Scientist: The target is a gammaproteobacterial NifU N-terminal domain-containing protein, from the NIF system for iron-sulfur cluster assembly. The binder is a 68-residue minibinder.

Target sequence: MSIVTYNQCVRDYFSNPTHAGDFLDGVTSYINDQGIRIKLSAKVSDQTVIQLCFLAWGCPYTIAATEFFCKTYEGSDIQDLEQFEITSIMHELAVPIERTGRILVLEDAVHSLIAAINDRESK

Starting binder: MKEIKDKLIEIYEEIQEALEPIIKELGNEDVQLRIYFLVVNLLKKFPKEKKISAEEIIEKVKEYAQRQ

The predicted pose of the binder on its target:
């Protein structure tokens, strides 16, 4: 049995997420995988992701990573969002390599969100 | 404080194991997505001098879920 020591970023993001919620009129994605449930919601205007929020059930790495994602990409261009990769999340949260799968669920949710944004914008 | 946030995480992880069968049984996605926030908010309401047990949190979560 391993003792997991969460760094300060995880503790801060987990205990007080500022991007919690959903948007009734936003673009959403939902992933339910490995006992982890993530719903991402975005408002997009003029190729800019102007708001991001989430609802999630998962481990502290999942919650903190999703909050970190929302905080990082809120205000970015869709093209910047399309460059999303988990490397910075793994580094900033000091996610152990054994726990990478938990962050990959978030990656799936982000890729699904990007696809939904692109579908909406092609109308 | 570091110690308060560590306690919050520790209790949350204990509750996750107890709650997962309950969450699966509910089948309501909206409830499942909101339980983390309910748990964290409940843990924050109880000050250091007043202990709240994992069992009490689990019971409040069950009550919330049944009303949805």
């Amino acid at each position: 049995m391993s003792i997991v020591t969460y760094n300060q970023c995880v503790r801060d993001y987990f205990s007080n997420p500022t991007h919690a919620g959903d948007f009734l009129d936003g673009v959403t994605s939902y992933i339910n995988d490995q006992g982890i449930r993530i719903k991402l919601s975005a408002k997009v205007s003029d190729q800019t992701v102007i708001q991001l929020c989430f609802l999630a059930w998962g481990c502290p790495y999942t919650i903190a990573a999703t909050e970190f994602f929302c905080k990082t990409y809120e205000g970015s261009d869709i093209q910047d969002l399309e460059q999303f990769e988990i490397t910075s999340i793994m580094h900033e949260l000091a996610v152990p390599i054994e726990r990478t799968g938990r962050i990959l669920v978030l990656e799936d949710a982000v890729h699904s969100l990007i696809a939904a944004i692109n579908d909406r914008e092609s109308k | 404080m570091k110690e308060i946030k560590d306690k919050l995480i520790e209790i949350y992880e204990e509750i996750q194991e107890a709650l997962e069968p309950i969450i699966k049984e509910l089948g309501n996605e909206d409830v499942q997505l909101r339980i983390y926030f309910l748990v964290v908010n409940l843990l924050k309401k109880f000050p250091k001098e007043k202990k709240i047990s994992a069992e009490e949190i689990i019971e409040k979560v069950k009550e919330y879920a049944q009303r949805q």

Where do they meet?

Colleague: The binder's first two helices lie across a site that includes the target's F14, W57 and P60, with charged target residues such as R11, D22 and R37 around them. All structures and changes in binding here are computed predictions, not laboratory measurements.

Scientist: Each trial is compared with the working design, the best so far. How does Y12S, in the first helix, alter the way the binder recognises the target?

Colleague: Predicted recognition worsens sharply. The binder's Y12 rests against target F14, W57 and P60 and hydrogen bonds to the backbone of G58. With serine, no reliable binding pose emerges, presumably because so short a side chain cannot fill that space.

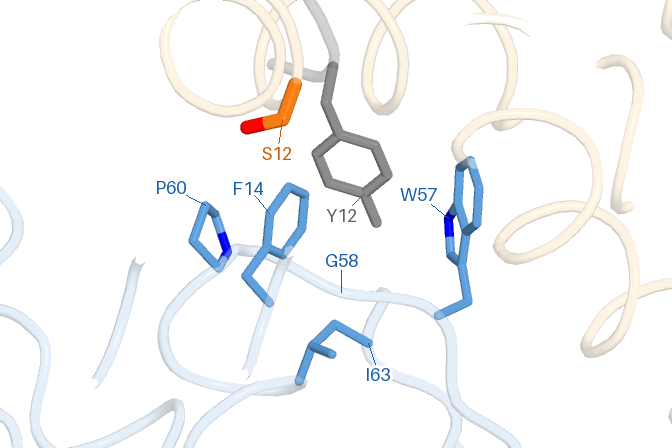
Y12S beside target F14, W57, G58 and P60, with the old side chain gray, the new one orange and target residues blue. Only one of the repeated predictions is pictured each time, with dashes for its possible hydrogen bonds; the description keeps to bonds found in a majority of the models.

Scientist: How does Y36Q, in the second helix, change affinity?

Colleague: It probably lowers it. The tyrosine hydrogen bonds to the backbone of target F14 and lies against F14, P17, W57 and I63. Glutamine retains only W57, suggesting that a flexible amide is a poor substitute for the ring.

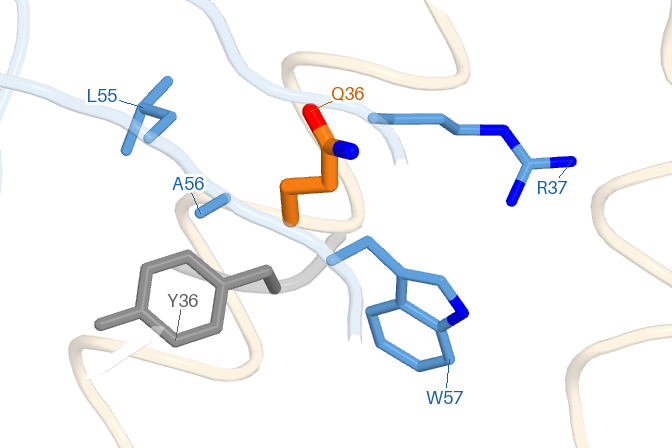
Y36Q near target R37, L55, A56 and W57, with the old binder laid onto the new pose.

Scientist: What does E20R do to the strength of the complex?

Colleague: It is predicted to weaken it. The binder's E20, in the first helix, forms a salt bridge with target R37 and a hydrogen bond with W57. Arginine makes no lasting contact, and its positive charge is likely a poor match for that neighbouring arginine.

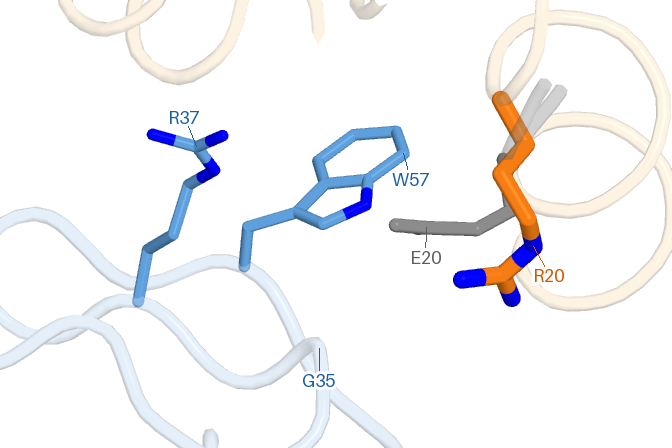
E20R with target G35, R37 and W57.

Scientist: How does Q16H, a helical turn earlier, affect recognition?

Colleague: Modelled recognition improves. Glutamine lies against target W57 and hydrogen bonds to the G58 backbone. Histidine hydrogen bonds to W57 instead and nestles against both residues. A flat, polar ring may fit this loop edge better than a flexible chain. Q16H joins the working design.

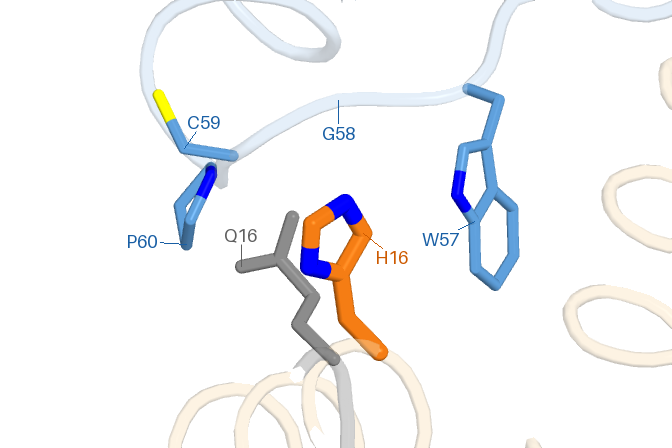
Q16H with target W57, G58, C59 and P60.

Scientist: How does K44R, in the second helix, change affinity?

Colleague: It probably leaves it unchanged. Lysine touches target P17, and arginine hydrogen bonds to that residue's backbone. This looks like an even exchange between long, positive side chains, and the working design keeps lysine.

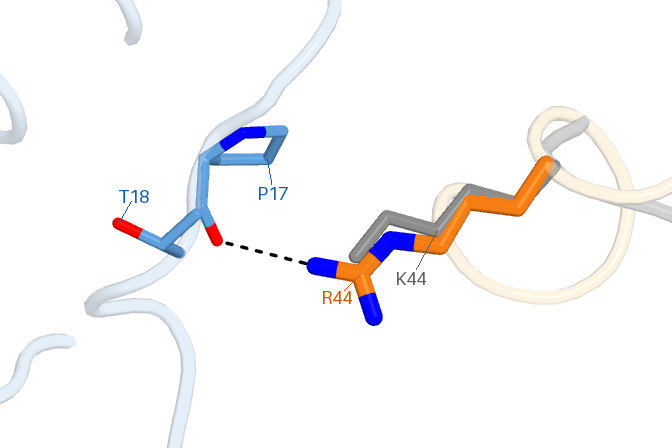
K44R with target P17 and T18.

Scientist: What does Y12R do to the strength of the complex?

Colleague: It weakens it greatly in the prediction. In the working design, tyrosine fits against target F14, G58 and P60 and bonds to the G58 backbone. Arginine yields no dependable pose. Length apparently cannot replace an aromatic ring in these largely nonpolar surroundings.

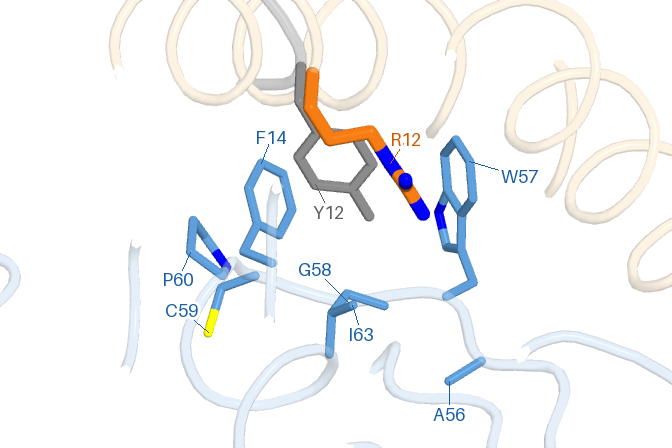
Y12R with target F14, W57, G58 and P60.

Scientist: How does E20A alter recognition?

Colleague: Predicted recognition worsens. Alanine gives up the salt bridge to target R37 and the hydrogen bond to W57, with nothing in return. Since a neutral replacement also costs something, the glutamate's own contacts seem useful, beyond simply avoiding repulsion.

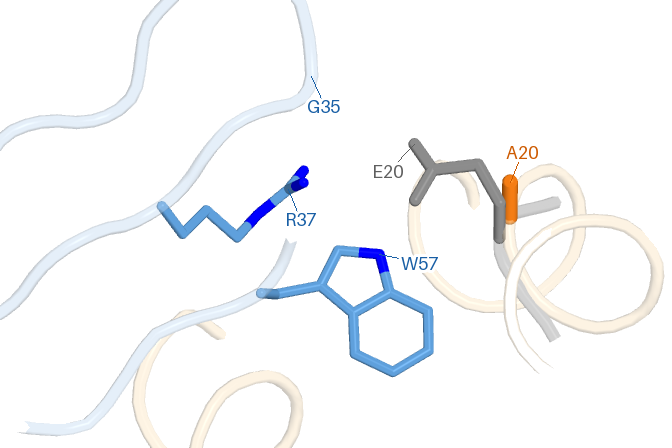
E20A with target G35, R37 and W57.

Scientist: And affinity with L33F, in the second helix?

Colleague: It probably falls. Leucine sits against target Y30, R37, K39, L55 and A56. Phenylalanine touches nearly the same set, exchanging A56 for I38. The contacts don't explain the loss, though a rigid ring may fit these strands less comfortably.

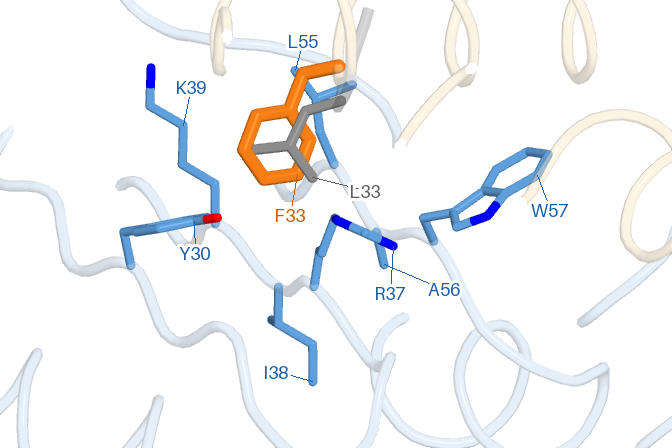
L33F with target Y30, R37, I38, K39, L55 and A56.

Scientist: What does K7E, in the first helix, do to the complex?

Colleague: Nothing notable is predicted. Neither lysine nor glutamate holds any contact with the target, which plausibly explains why reversing the charge matters so little. The working design keeps K7.

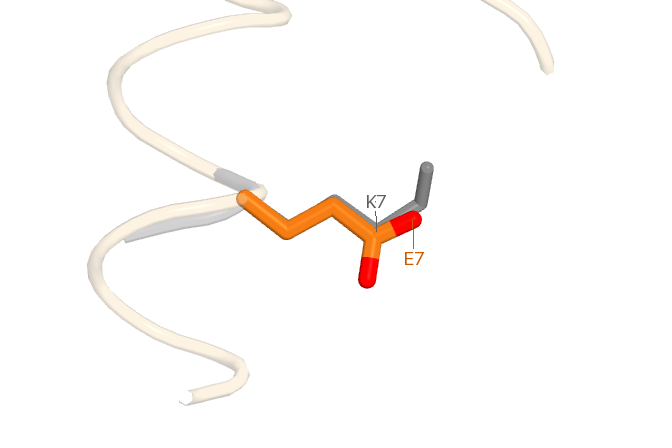
K7E, with no target residue close enough to be drawn.

Scientist: How does E20F change the way the binder recognises the target?

Colleague: Modelled recognition worsens. Phenylalanine reaches target G35 but forfeits glutamate's bonds to R37 and W57. The binder's H16 also loses its hydrogen bond to W57. Some packing is gained elsewhere, but it apparently cannot make up for the polar contacts.

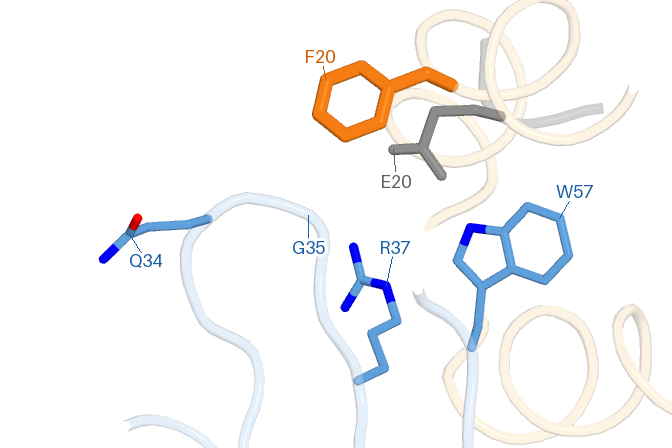
E20F with target Q34, G35, R37 and W57.

Scientist: How does F37Y, in the binder's second helix, change affinity?

Colleague: It probably raises it substantially. Phenylalanine touches target A20, G21 and L55, while tyrosine touches only A20. Elsewhere, the binder's Y12, E13 and H16 gain packing against target W57, Y6 and C59 respectively. Losses include the binder's E20 salt bridge and H16 hydrogen bond. The added hydroxyl has no evident partner, so the gain is hard to explain locally; the binder may settle differently overall. F37Y is carried forward alongside Q16H.

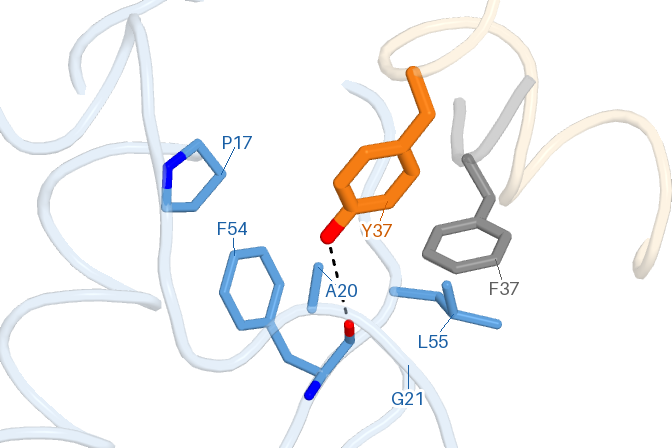
F37Y with target P17, A20, G21, F54 and L55.

Scientist: What does Y36L do to the strength of the complex?

Colleague: The predicted complex is much weaker. Leucine keeps target W57 but loses P17, I63 and F14, including the backbone hydrogen bond. Contacts along the binder's first helix shift too. A hydrophobic side chain alone seems insufficient without tyrosine's reach and hydroxyl.

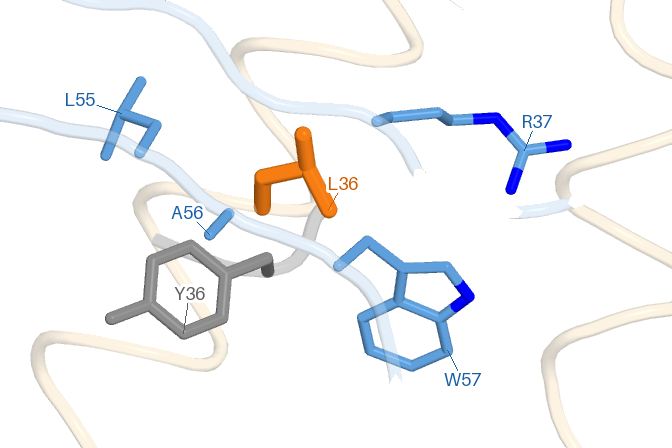
Y36L near target R37, L55, A56 and W57, with the old binder laid onto the new pose.

Scientist: How does K44R alter recognition now that the binder carries Y37?

Colleague: Predicted recognition worsens. Here lysine hydrogen bonds to the backbone of target S15, whereas arginine bonds to that of P17. The binder's Y12 and H16 lose their packing with target W57 and C59, and its K2 approaches the similarly charged target R11. The same replacement was neutral earlier, so its effect seems to depend on the surrounding interface.

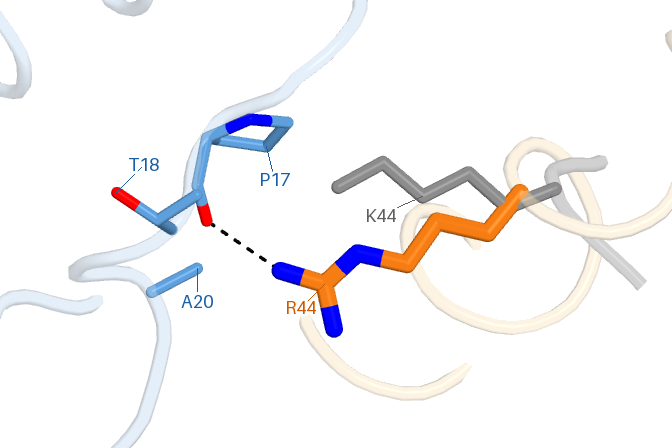
K44R near target P17, T18 and A20, with the old binder laid onto the new pose.

Scientist: And how does L33F change affinity in this working design?

Colleague: It probably lowers it sharply. Phenylalanine keeps all of leucine's neighbours and adds target A56. However, the binder's Y12, E13 and H16 lose the packing that arrived with F37Y. The extra bulk may shift the binder, so touching more residues locally need not mean fitting better.

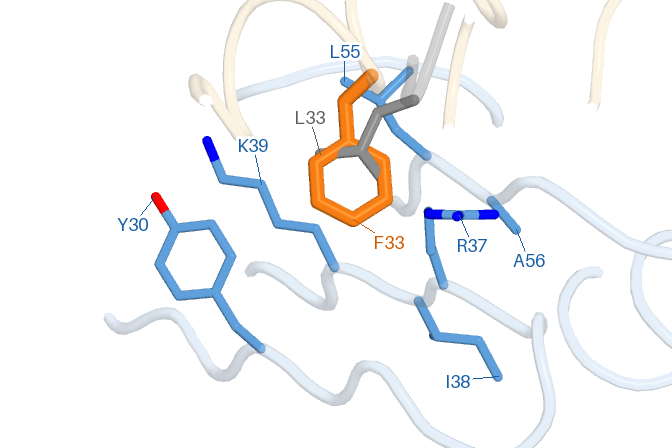
L33F with target Y30, R37, I38, K39, L55 and A56.

Scientist: What does Q32P, next door, do to the complex?

Colleague: It is expected to weaken it greatly. Glutamine both lies against target R37 and hydrogen bonds to it. Proline keeps the touch without the bond, and the binder's I23 loses contact with that arginine. Lacking a backbone amide hydrogen, proline may also disturb the second helix.

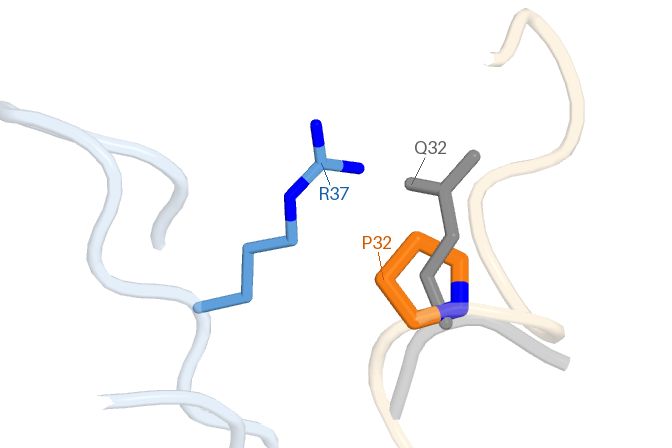
Q32P with target R37.

Scientist: How does I9L, in the first helix, affect recognition?

Colleague: Modelled recognition is far poorer. Both side chains touch target Y6, R11, F14 and P60, so the contacts don't account for it. The two isomers branch at different carbons, and this spot may be sensitive to exact shape.

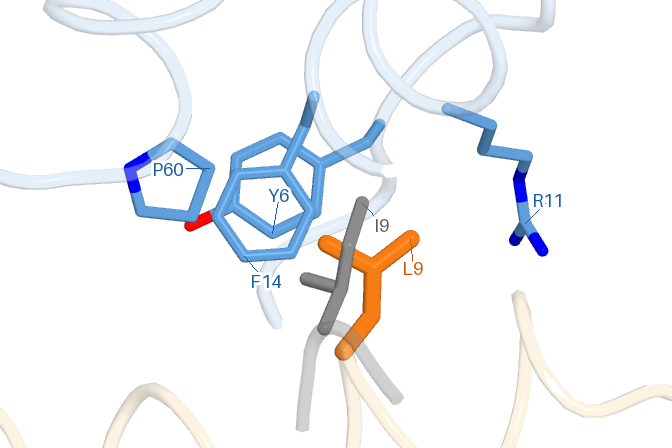
I9L with target Y6, R11, F14 and P60.

Scientist: How does Y12G change affinity?

Colleague: It probably lowers it drastically. Glycine removes the ring lying against target F14, W57, C59 and P60, along with the hydrogen bond to G58. As with serine and arginine, no trustworthy pose remains, which suggests that this tyrosine anchors the interface.

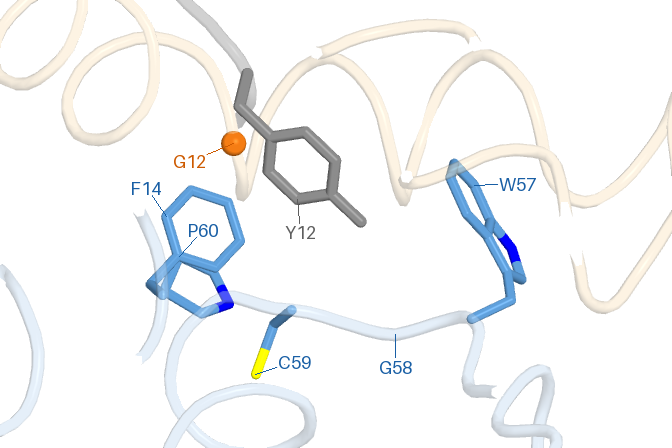
Y12G with target F14, W57, G58, C59 and P60.

Scientist: What does Q32F do to the strength of the complex?

Colleague: It weakens it greatly in the prediction. Phenylalanine loses glutamine's hydrogen bond and packing with target R37 and only grazes W57. Contacts rearrange along both binder helices. Proline also lacks that hydrogen bond, so a polar partner for the arginine seems important here.

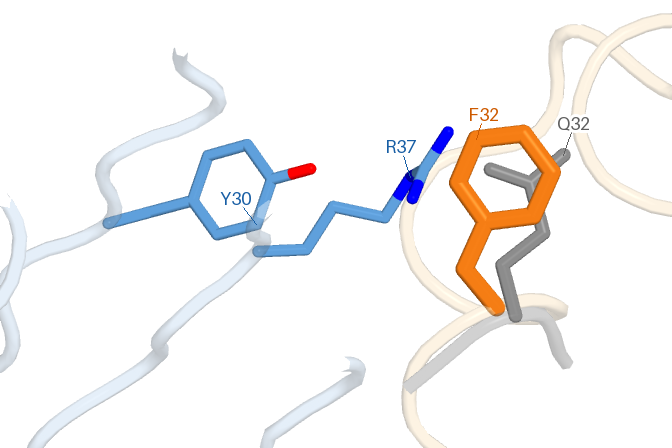
Q32F with target Y30 and R37.

Scientist: How does Y36F alter recognition?

Colleague: Predicted recognition worsens. Without the hydroxyl, the hydrogen bond to the backbone of target F14 disappears. The ring keeps W57 but leaves F14, P17 and I63 for R37 and A56. Glutamine and leucine lose those same partners, so the ring and hydroxyl probably work together to hold tyrosine in place.

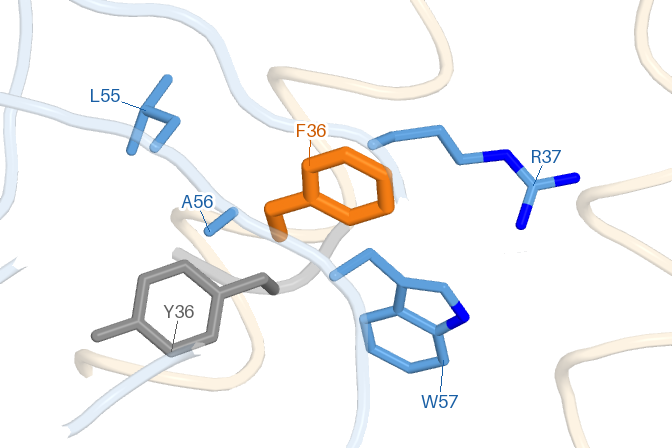
Y36F near target R37, L55, A56 and W57, with the old binder laid onto the new pose.

Scientist: Which design is best overall?

Colleague: The one carrying Q16H+F37Y. Its interface is modelled with confidence, and it is predicted to bind far better than the starting design.

Final binder: MKEIKDKLIEIYEEIHEALEPIIKELGNEDVQLRIYYLVVNLLKKFPKEKKISAEEIIEKVKEYAQRQ

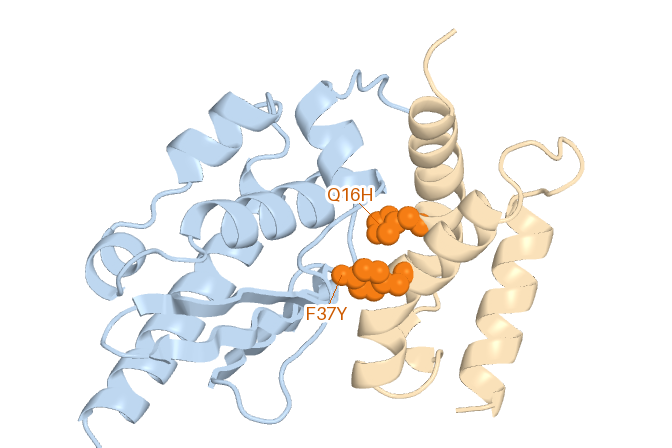
The whole final complex, with the target pale blue, the binder pale orange and the side chains that differ from the start as orange spheres.

Scientist: So what does this target want from a binder?

Colleague: The predictions favor tyrosines at binder positions 12 and 36. Each lays its ring against target F14 and W57 and hydrogen bonds to the target's backbone, at G58 and F14 respectively. Around them, they favor particular hydrophobic shapes: isoleucine at binder position 9, beside target F14 and P60, and leucine at 33, against the strands.

Near target R37 and W57, they favor polar partners, with glutamine at binder position 32 and glutamate at 20. Histidine suits binder position 16, beside target W57 and G58. Tyrosine is preferred to phenylalanine at binder position 37, although the reason is uncertain, and with it lysine is preferred at 44. Binder position 7 tolerates either charge.

On this evidence, avoid small or charged replacements for the binder's Y12, and keep both the ring and hydroxyl of its Y36. Avoid phenylalanine at binder positions 20, 32 and 33, proline at 32, and arginine or alanine at 20. Even a conservative replacement that keeps the same neighbours, such as I9L, can carry a large predicted cost.